A binder to this bacterial cytoplasmic protein faces a surface of mixed chemistry. Helices place leucine, methionine and alanine beside acidic and basic side chains, and the adjoining loops expose backbone groups. The problem is to cover the nonpolar patches without leaving polar groups buried and unpaired.

The target sequence is: MKQKLLFLVFTDDACRQNHAFMYALECHALGHKVRLILEGPATACLNRLAEGGNFSQLFKRAKDSGLLEGACKTASGGCSTNEKDRDVAKIAGKEGLRLISDLDGHAGIGRFVESGYQIMIF

The binder is a nanobody (VHH), initially with no reliably predicted binding mode, and its starting sequence is: QVQLQESGGGLVQPGGSLRLSCAASGFTSSIFVMRWYRQAPGEEREFVAFIRLSDGDTNYADSVKGRFTISRDNGKNTLYLQMNSLKPEDTAVYFCVADRILEPLSWGQGTQVTVSS

Modelled complex:
């Protein structure tokens, strides 16, 4: 039976971030409808893309599979006046990743709950 | 190990059509997604299309949507890319890719497509 899965990634732990992406890709390959949102400290994972390692490959596969719904705008530093804090938002823009702010500046999940998504939190 | 061999590339005039094929052999039962990528000279590899083998769902890069069609032959482990209304910017080496998730991506050797007057 096909499921609808929203992967909500909060953790700043690199190992858990990698696994969240791996599971999202696995579920997608099995025929489930999968979306992934980066939240809170997890938005900083975008800084790891420049390293060119395993995470950047997982990220590219998820992006090319259409799984990336976006990143929380507030958590990505979109409201900060400090230029260094805005680096994550700049990377998101370069990657074409939407900065989501539909819940008072944050990425809401209500539309996924109403659409029957199971929420997987990391 | 999965082996991938692309064919069907060539020289075509703008507005023309080509059909690329990719024969998959070896340990193919673990493939979940098949993809096409392309690489123009001096550029990075660009996603073109995928097909999910479990249900046949497809997706395309915006630059090819409506012109290219990815498909497969259920009985022959063959992936296709039908390319219509070709433009000079479609000139690239086209790669077939197999995604076995627990393994590195498996890449074919590539086939050259050249769109020129």
């Amino acid at each position: 039976m096909k499921q609808k899965l929203l992967f909500l990634v909060f953790t700043d732990d690199a190992c858990r971030q990698n696994h969240a992406f791996m599971y999202a890709l696995e579920c997608h390959a099995l025929g489930h409808k999968v979306r992934l949102i980066l939240e809170g400290p997890a938005t900083a994972c975008l800084n790891r893309l420049a390293e060119g390692g395993n995470f950047s490959q997982l990220f590219k596969r998820a992006k090319d599979s259409g799984l990336l719904e976006g990143a929380c705008k507030t958590a990505s530093g979109g409201c900060s006046t400090n230029e260094k804090d805005r680096d994550v938002a700049k990377i998101a823009g370069k990657e074409g990743l939407r900065l989501i702010s539909d819940l008072d500046g944050h990425a809401g999940i209500g539309r996924f709950v109403e659409s029957g998504y199971q929420i997987m939190i990391f | 190990q999965v082996q991938l061999q692309e064919s069907g590339g060539g020289l075509v005039q703008p507005g023309g059509s080509l059909r690329l094929s990719c024969a998959a052999s070896g340990f193919t039962s673990s493939i979940f997604v098949m993809r096409w990528y392309r690489q123009a000279p001096g550029e990075e590899r660009e996603f073109v299309a995928f097909i999910r083998l479990s249900d046949g769902d497809t997706n395309y890069a915006d630059s090819v949507k409506g012109r290219f069609t990815i498909s497969r032959d259920n009985g022959k482990n063959t992936l296709y890319l039908q390319m219509n209304s070709l433009k000079p910017e479609d000139t690239a080496v086209y790669f077939c890719v197999a995604d076995r998730i627990l393994e590195p991506l498996s890449w074919g050797q590539g086939t050259q497509v050249t769109v020129s007057s």

Residues are numbered sequentially along each chain, without an antibody numbering scheme. All structures are computed, and the effect of each substitution is inferred from how a model rates the predicted interface, with nothing measured. Substitutions are made in the binder, and each trial builds on and is compared with the best sequence so far, called the working design.

In trial 1, V33F in CDR1 and R52I in CDR2 together make the nanobody less likely to bind, by the model. Neither sequence is placed on the target with confidence, so contacts cannot explain the decline or apportion it. The starting sequence remains the working design.

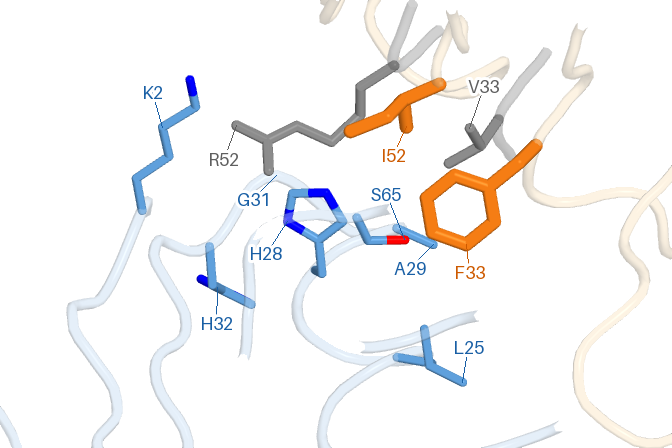
V33F/R52I near target H28, A29 and G31, with old side chains in gray, new ones in orange and target residues in blue. In every panel, a dashed line is a polar contact in that particular model; the discussion ignores those that don't recur across predictions.

Trial 2 introduces N59Y in CDR2, and the modelled interaction gets stronger. A defined pose emerges, with the tyrosine lying against target D64, S65 and G66, where a helix runs into a loop. A broad ring plausibly covers this turn better than a small amide can. Y59 is retained.

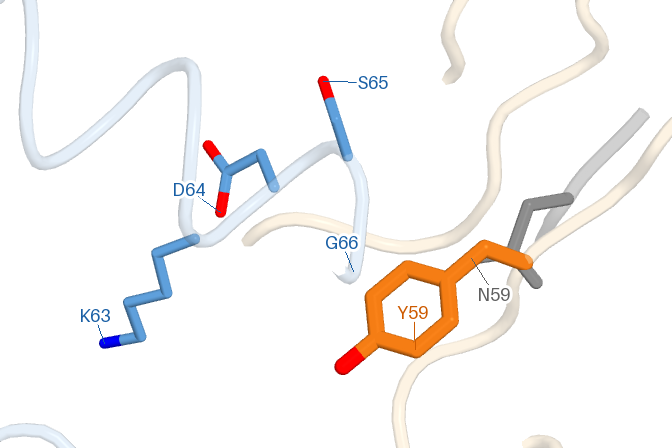
N59Y beside target K63, D64, S65 and G66.

With S54I, also in CDR2, trial 3 gives a design that is more likely to bind, by the model. The serine only grazes target G31, whereas the isoleucine brushes A29 and L30 as well. A nonpolar side chain may suit this hydrophobic helix end, although such light contact is only a partial explanation. I54 joins the working design.

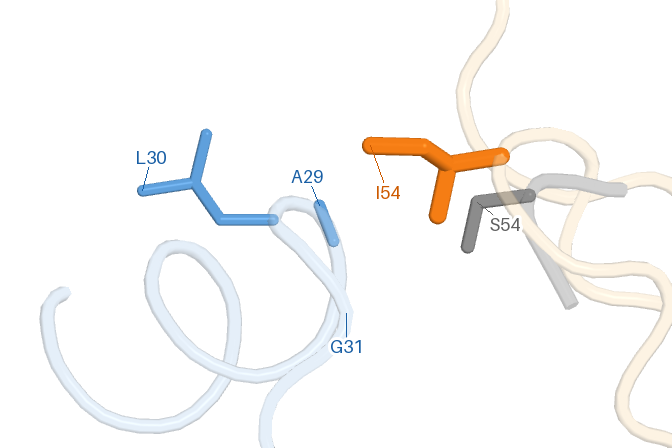
S54I with target A29, L30 and G31.

Trial 4 tests R52Y, and the modelled interaction gets much weaker. Despite lying near the like charge of target K2, the arginine rests against target H28 and G31 and hydrogen bonds to the H28 side chain and the backbone of H28, G31 and H32. With tyrosine the pose becomes uncertain, probably because a single hydroxyl cannot replace this network. R52 stays.

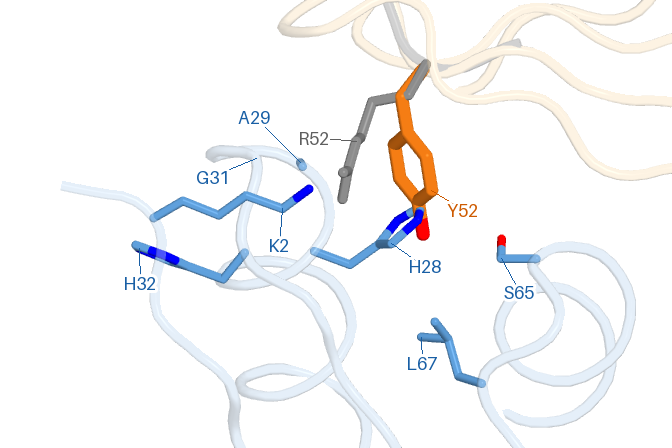
R52Y laid onto the earlier design's pose, near target K2, H28, G31 and H32.

R52K, in trial 5, leaves the nanobody far less likely to bind, by the model. Lysine keeps the positive charge, yet no dependable pose remains. This suggests that the target's helix end needs the flat guanidinium group, whose spread of donors can reach several backbone carbonyls at once. The substitution is discarded.

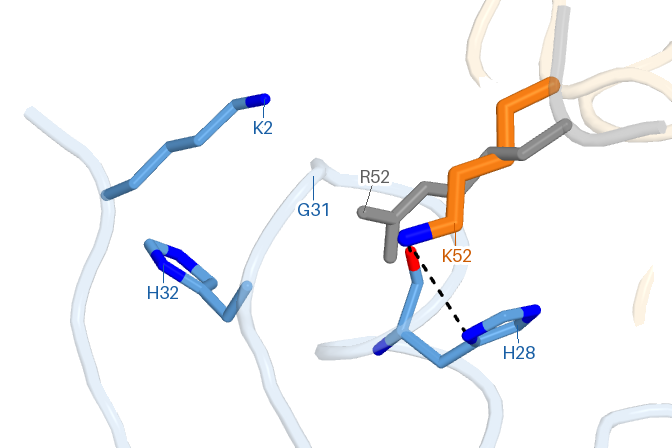
R52K with target K2, H28, G31 and H32.

In trial 6, R52H/D55S makes the modelled interaction much weaker. Binder H52 touches target H28 and A29 and keeps a hydrogen bond to the H28 backbone, but the other bonds of the arginine disappear. S55, like the aspartate before it, only skims target K2 and G31. Position 52 is the likelier cause, although the pairing prevents a firm assignment, and neither change is kept.

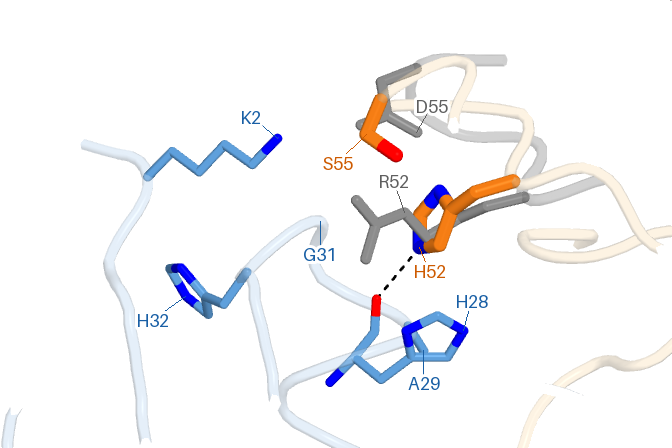
R52H/D55S near target K2, H28, G31 and H32.

Trial 7 makes the CDR2 substitution F50H, and the modelled interaction gets stronger. The phenylalanine sits against target H28 and S65. Histidine preserves those contacts and adds hydrogen bonds to H28 and the D64 backbone, so a small polar ring appears better matched to these polar neighbours. H50 is carried forward.

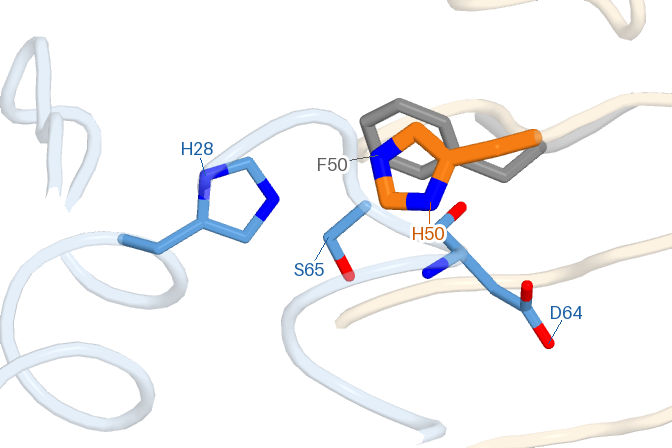
F50H with target H28, D64 and S65.

After D99Y in CDR3, trial 8 is about as likely to bind as the working design, by the model. A salt bridge to target R61 gives way to ring contact with the same residue. Binder I54, I101 and L102 gain contacts with target L30, E26 and L25, respectively, while binder H50 loses some of its interactions and E103 its backbone bond to R61. Gains and losses may cancel, and D99 stays.

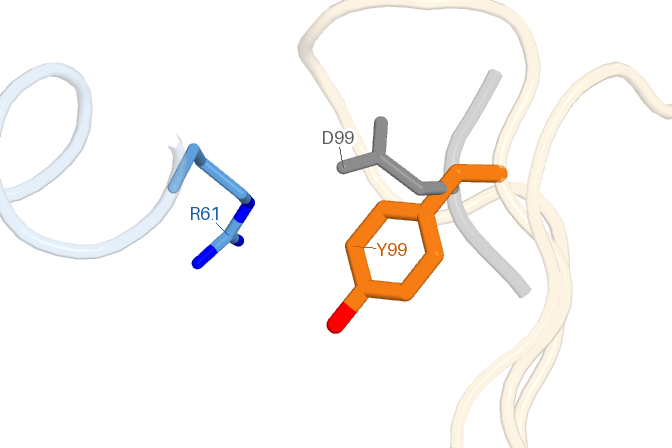
D99Y beside target R61.

Trial 9 combines H50F with D99E, and the modelled interaction gets weaker. E99 maintains the salt bridge to target R61. F50 contacts target H28, D64 and S65 but cannot hydrogen bond to them, and binder Y37 parts from target K60. Losing the histidine's bonds is a plausible cause, consistent with trial 7, though the glutamate may contribute. The pair is rejected.

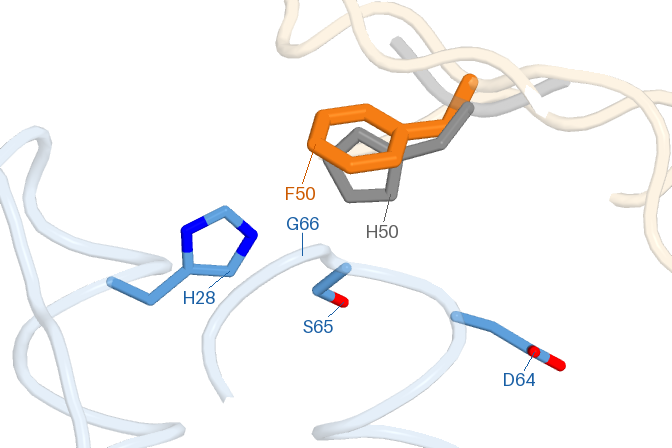
H50F with target H28, D64, S65 and G66.

V33L, in trial 10, makes the nanobody more likely to bind, by the model. Valine hardly reaches target H28, whereas leucine settles against both H28 and A29, apparently filling a gap. Binder I54 and I101 also engage target L30 and L25. Among the accompanying shifts, binder H50 loses its bond to the target D64 backbone but keeps the one to H28. L33 enters the working design.

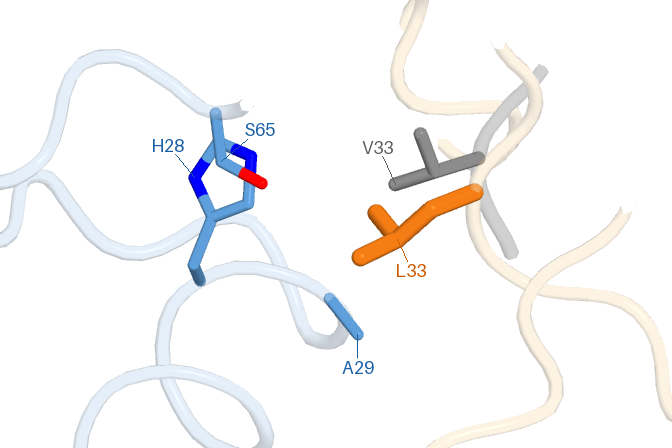
V33L near target H28, A29 and S65.

Trial 11 places L33K at the same position, and the modelled interaction gets much weaker. The lysine trades nonpolar contact for hydrogen bonds to target H28 and S65. Binder R35 loses its bonds to S65 and the target R61 backbone, and a new salt bridge between binder D55 and target K2 does not compensate. The added charge may be costly to bury and may compete with R35. L33 is kept.

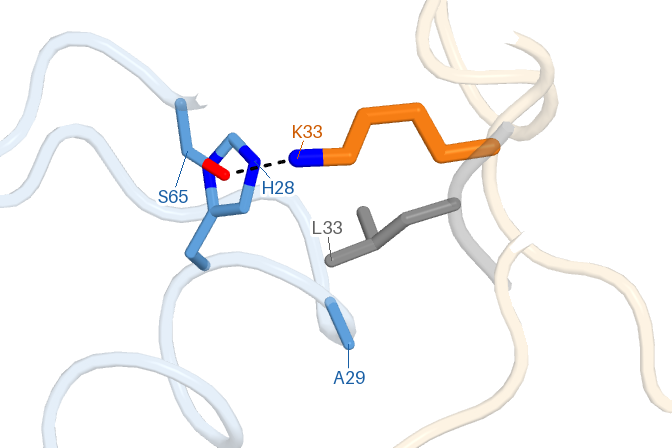
L33K near target H28, A29 and S65.

The reversion Y59N in trial 12 yields a design far less likely to bind, by the model. Asparagine hydrogen bonds to the target D64 backbone but gives up the ring's coverage of D64, S65 and G66. Binder R35 also loses its bond to the target R61 backbone. As in trial 2, contact area seems to be what this position supplies, and Y59 remains.

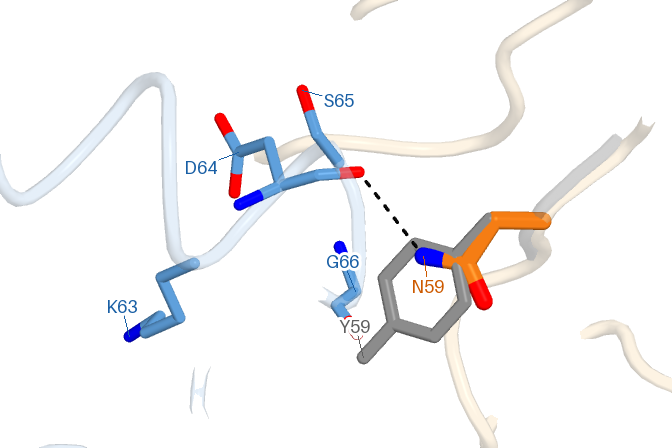
Y59N beside target K63, D64, S65 and G66.

For H50W/D99E in trial 13, the modelled interaction gets weaker. Tryptophan contacts target H28 and S65 and bonds to the backbone of D64 and S65, but lacks the histidine's hydrogen bond to H28. E99 still pairs with target R61, while binder L33 and Y37 lose contact with target A29 and K60. The larger ring may displace its neighbours, though its effect is not isolated. Neither substitution is adopted.

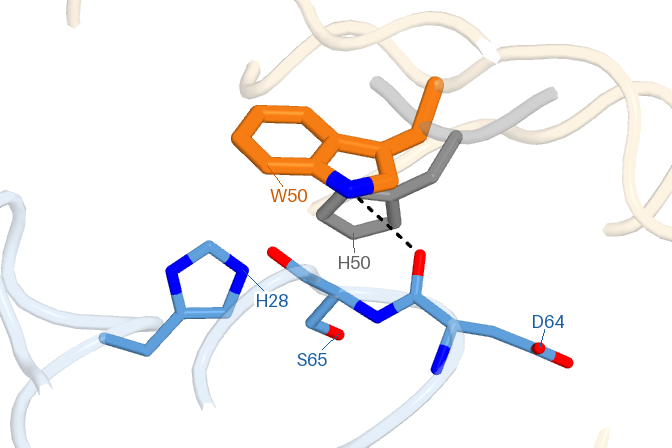
H50W with target H28, D64 and S65.

Trial 14 makes the substitution R35K, and the nanobody becomes much less likely to bind, by the model. The arginine lies along target R61 and hydrogen bonds to its backbone and to S65. Lysine makes only glancing contact with R61, and binder L33, Y37 and H50 each lose contact with part of the site. Guanidinium reach and geometry again appear to matter more than charge, and R35 is retained.

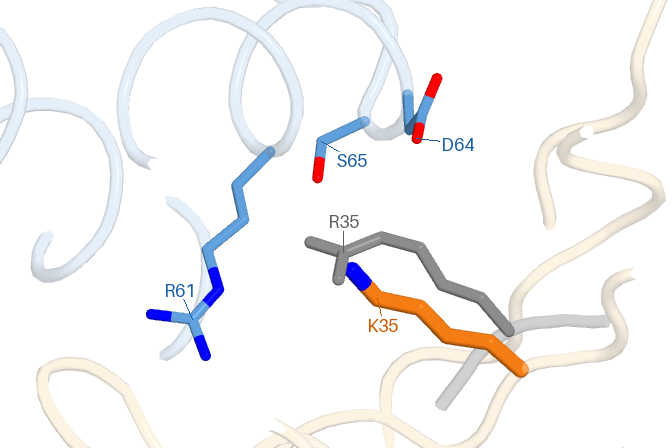
R35K with target R61, D64 and S65.

In trial 15, the CDR3 pair D99E/P104V makes the modelled interaction stronger. The local contacts do not explain this, since position 99 loses its salt bridge and position 104 only grazes target R61 before and after. Elsewhere, binder R35 moves its backbone bond from target R61 to D64, binder R52 regains a bond to the target G31 backbone, and binder I101 meets target E26, while binder L33 and H50 shed some contact. Removing the proline may let the loop resettle, but neither substitution can be credited alone. Both are carried forward.

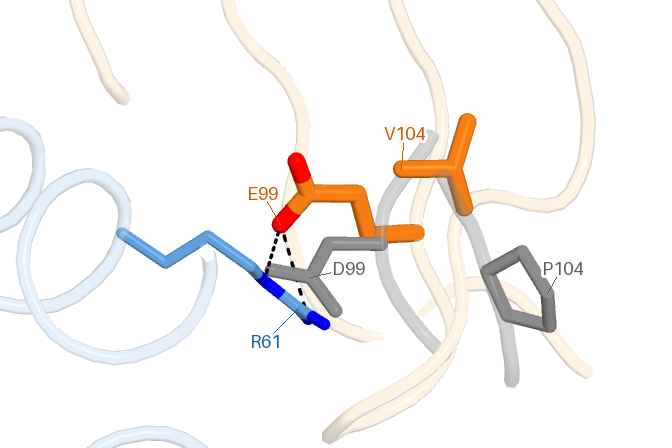
D99E/P104V beside target R61.

With D55E in trial 16, the design is less likely to bind, by the model. The longer side chain turns a marginal contact with target K2 and G31 into a closer one, but forms no salt bridge. The contacts give no clear reason for the decline, although confining a carboxylate without pairing it could carry a cost. D55 stays.

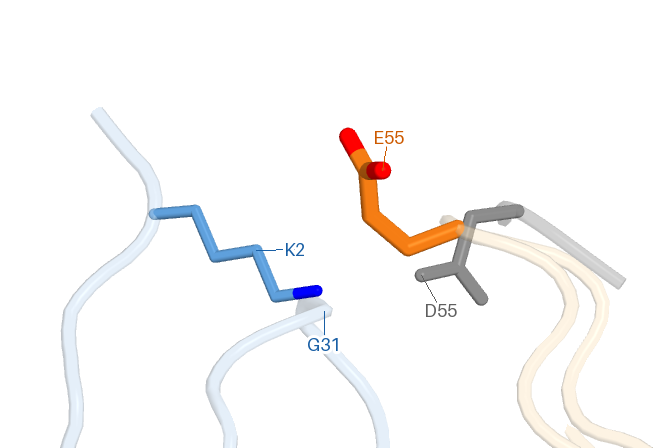
D55E near target K2 and G31.

Trial 17 joins Y59T with L102E, and the modelled interaction gets much weaker. The pose can no longer be assigned with confidence. Threonine removes the ring that covers target D64 to G66, and glutamate replaces a leucine that nestles against target M22 and L25 while its backbone bonds to R61. Either change could be damaging, and their effects cannot be separated. The working design is unchanged.

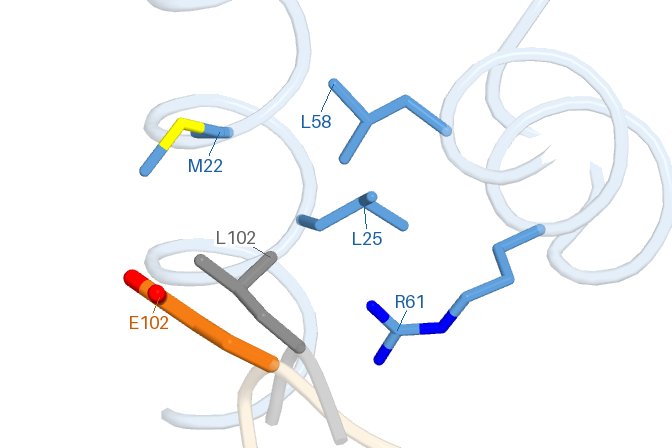
L102E with target M22, L25, L58 and R61.

The best design overall is that of trial 15, carrying V33L/F50H/S54I/N59Y/D99E/P104V. It has a confidently predicted interface and is far more likely to bind, by the model, than the starting nanobody.

Its sequence is: QVQLQESGGGLVQPGGSLRLSCAASGFTSSIFLMRWYRQAPGEEREFVAHIRLIDGDTYYADSVKGRFTISRDNGKNTLYLQMNSLKPEDTAVYFCVAERILEVLSWGQGTQVTVSS

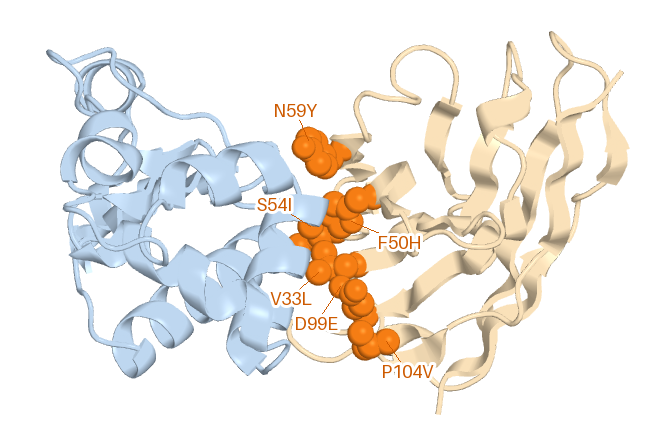
The final complex, with the target in pale blue, the binder in pale orange and side chains that differ from the start as orange spheres.

The predictions favor a binder that anchors both helix ends with hydrogen bonds and covers the nearby nonpolar surface. Binder R52 serves the backbone of target H28, G31 and H32, and binder R35 serves target D64 and S65, with lysine a poor substitute at either position. Histidine is preferred at binder position 50, where it bonds to target H28, and a broad ring at position 59 covers target D64 to G66. The nanobody's framework residues Y37 and F47 also meet target D64.

Along the target helix from M22 to L30, the model favors aliphatic side chains, with binder L33 against A29 and I54 against L30. Binder F32, I101 and L102 complete this surface, although none is tested alone. E99 and V104 are favored as a pair, and a salt bridge to target R61 appears dispensable. The changes to avoid, by these predictions, are replacing either arginine, putting lysine at position 33, shrinking the side chain at 59 and lengthening the acid at 55.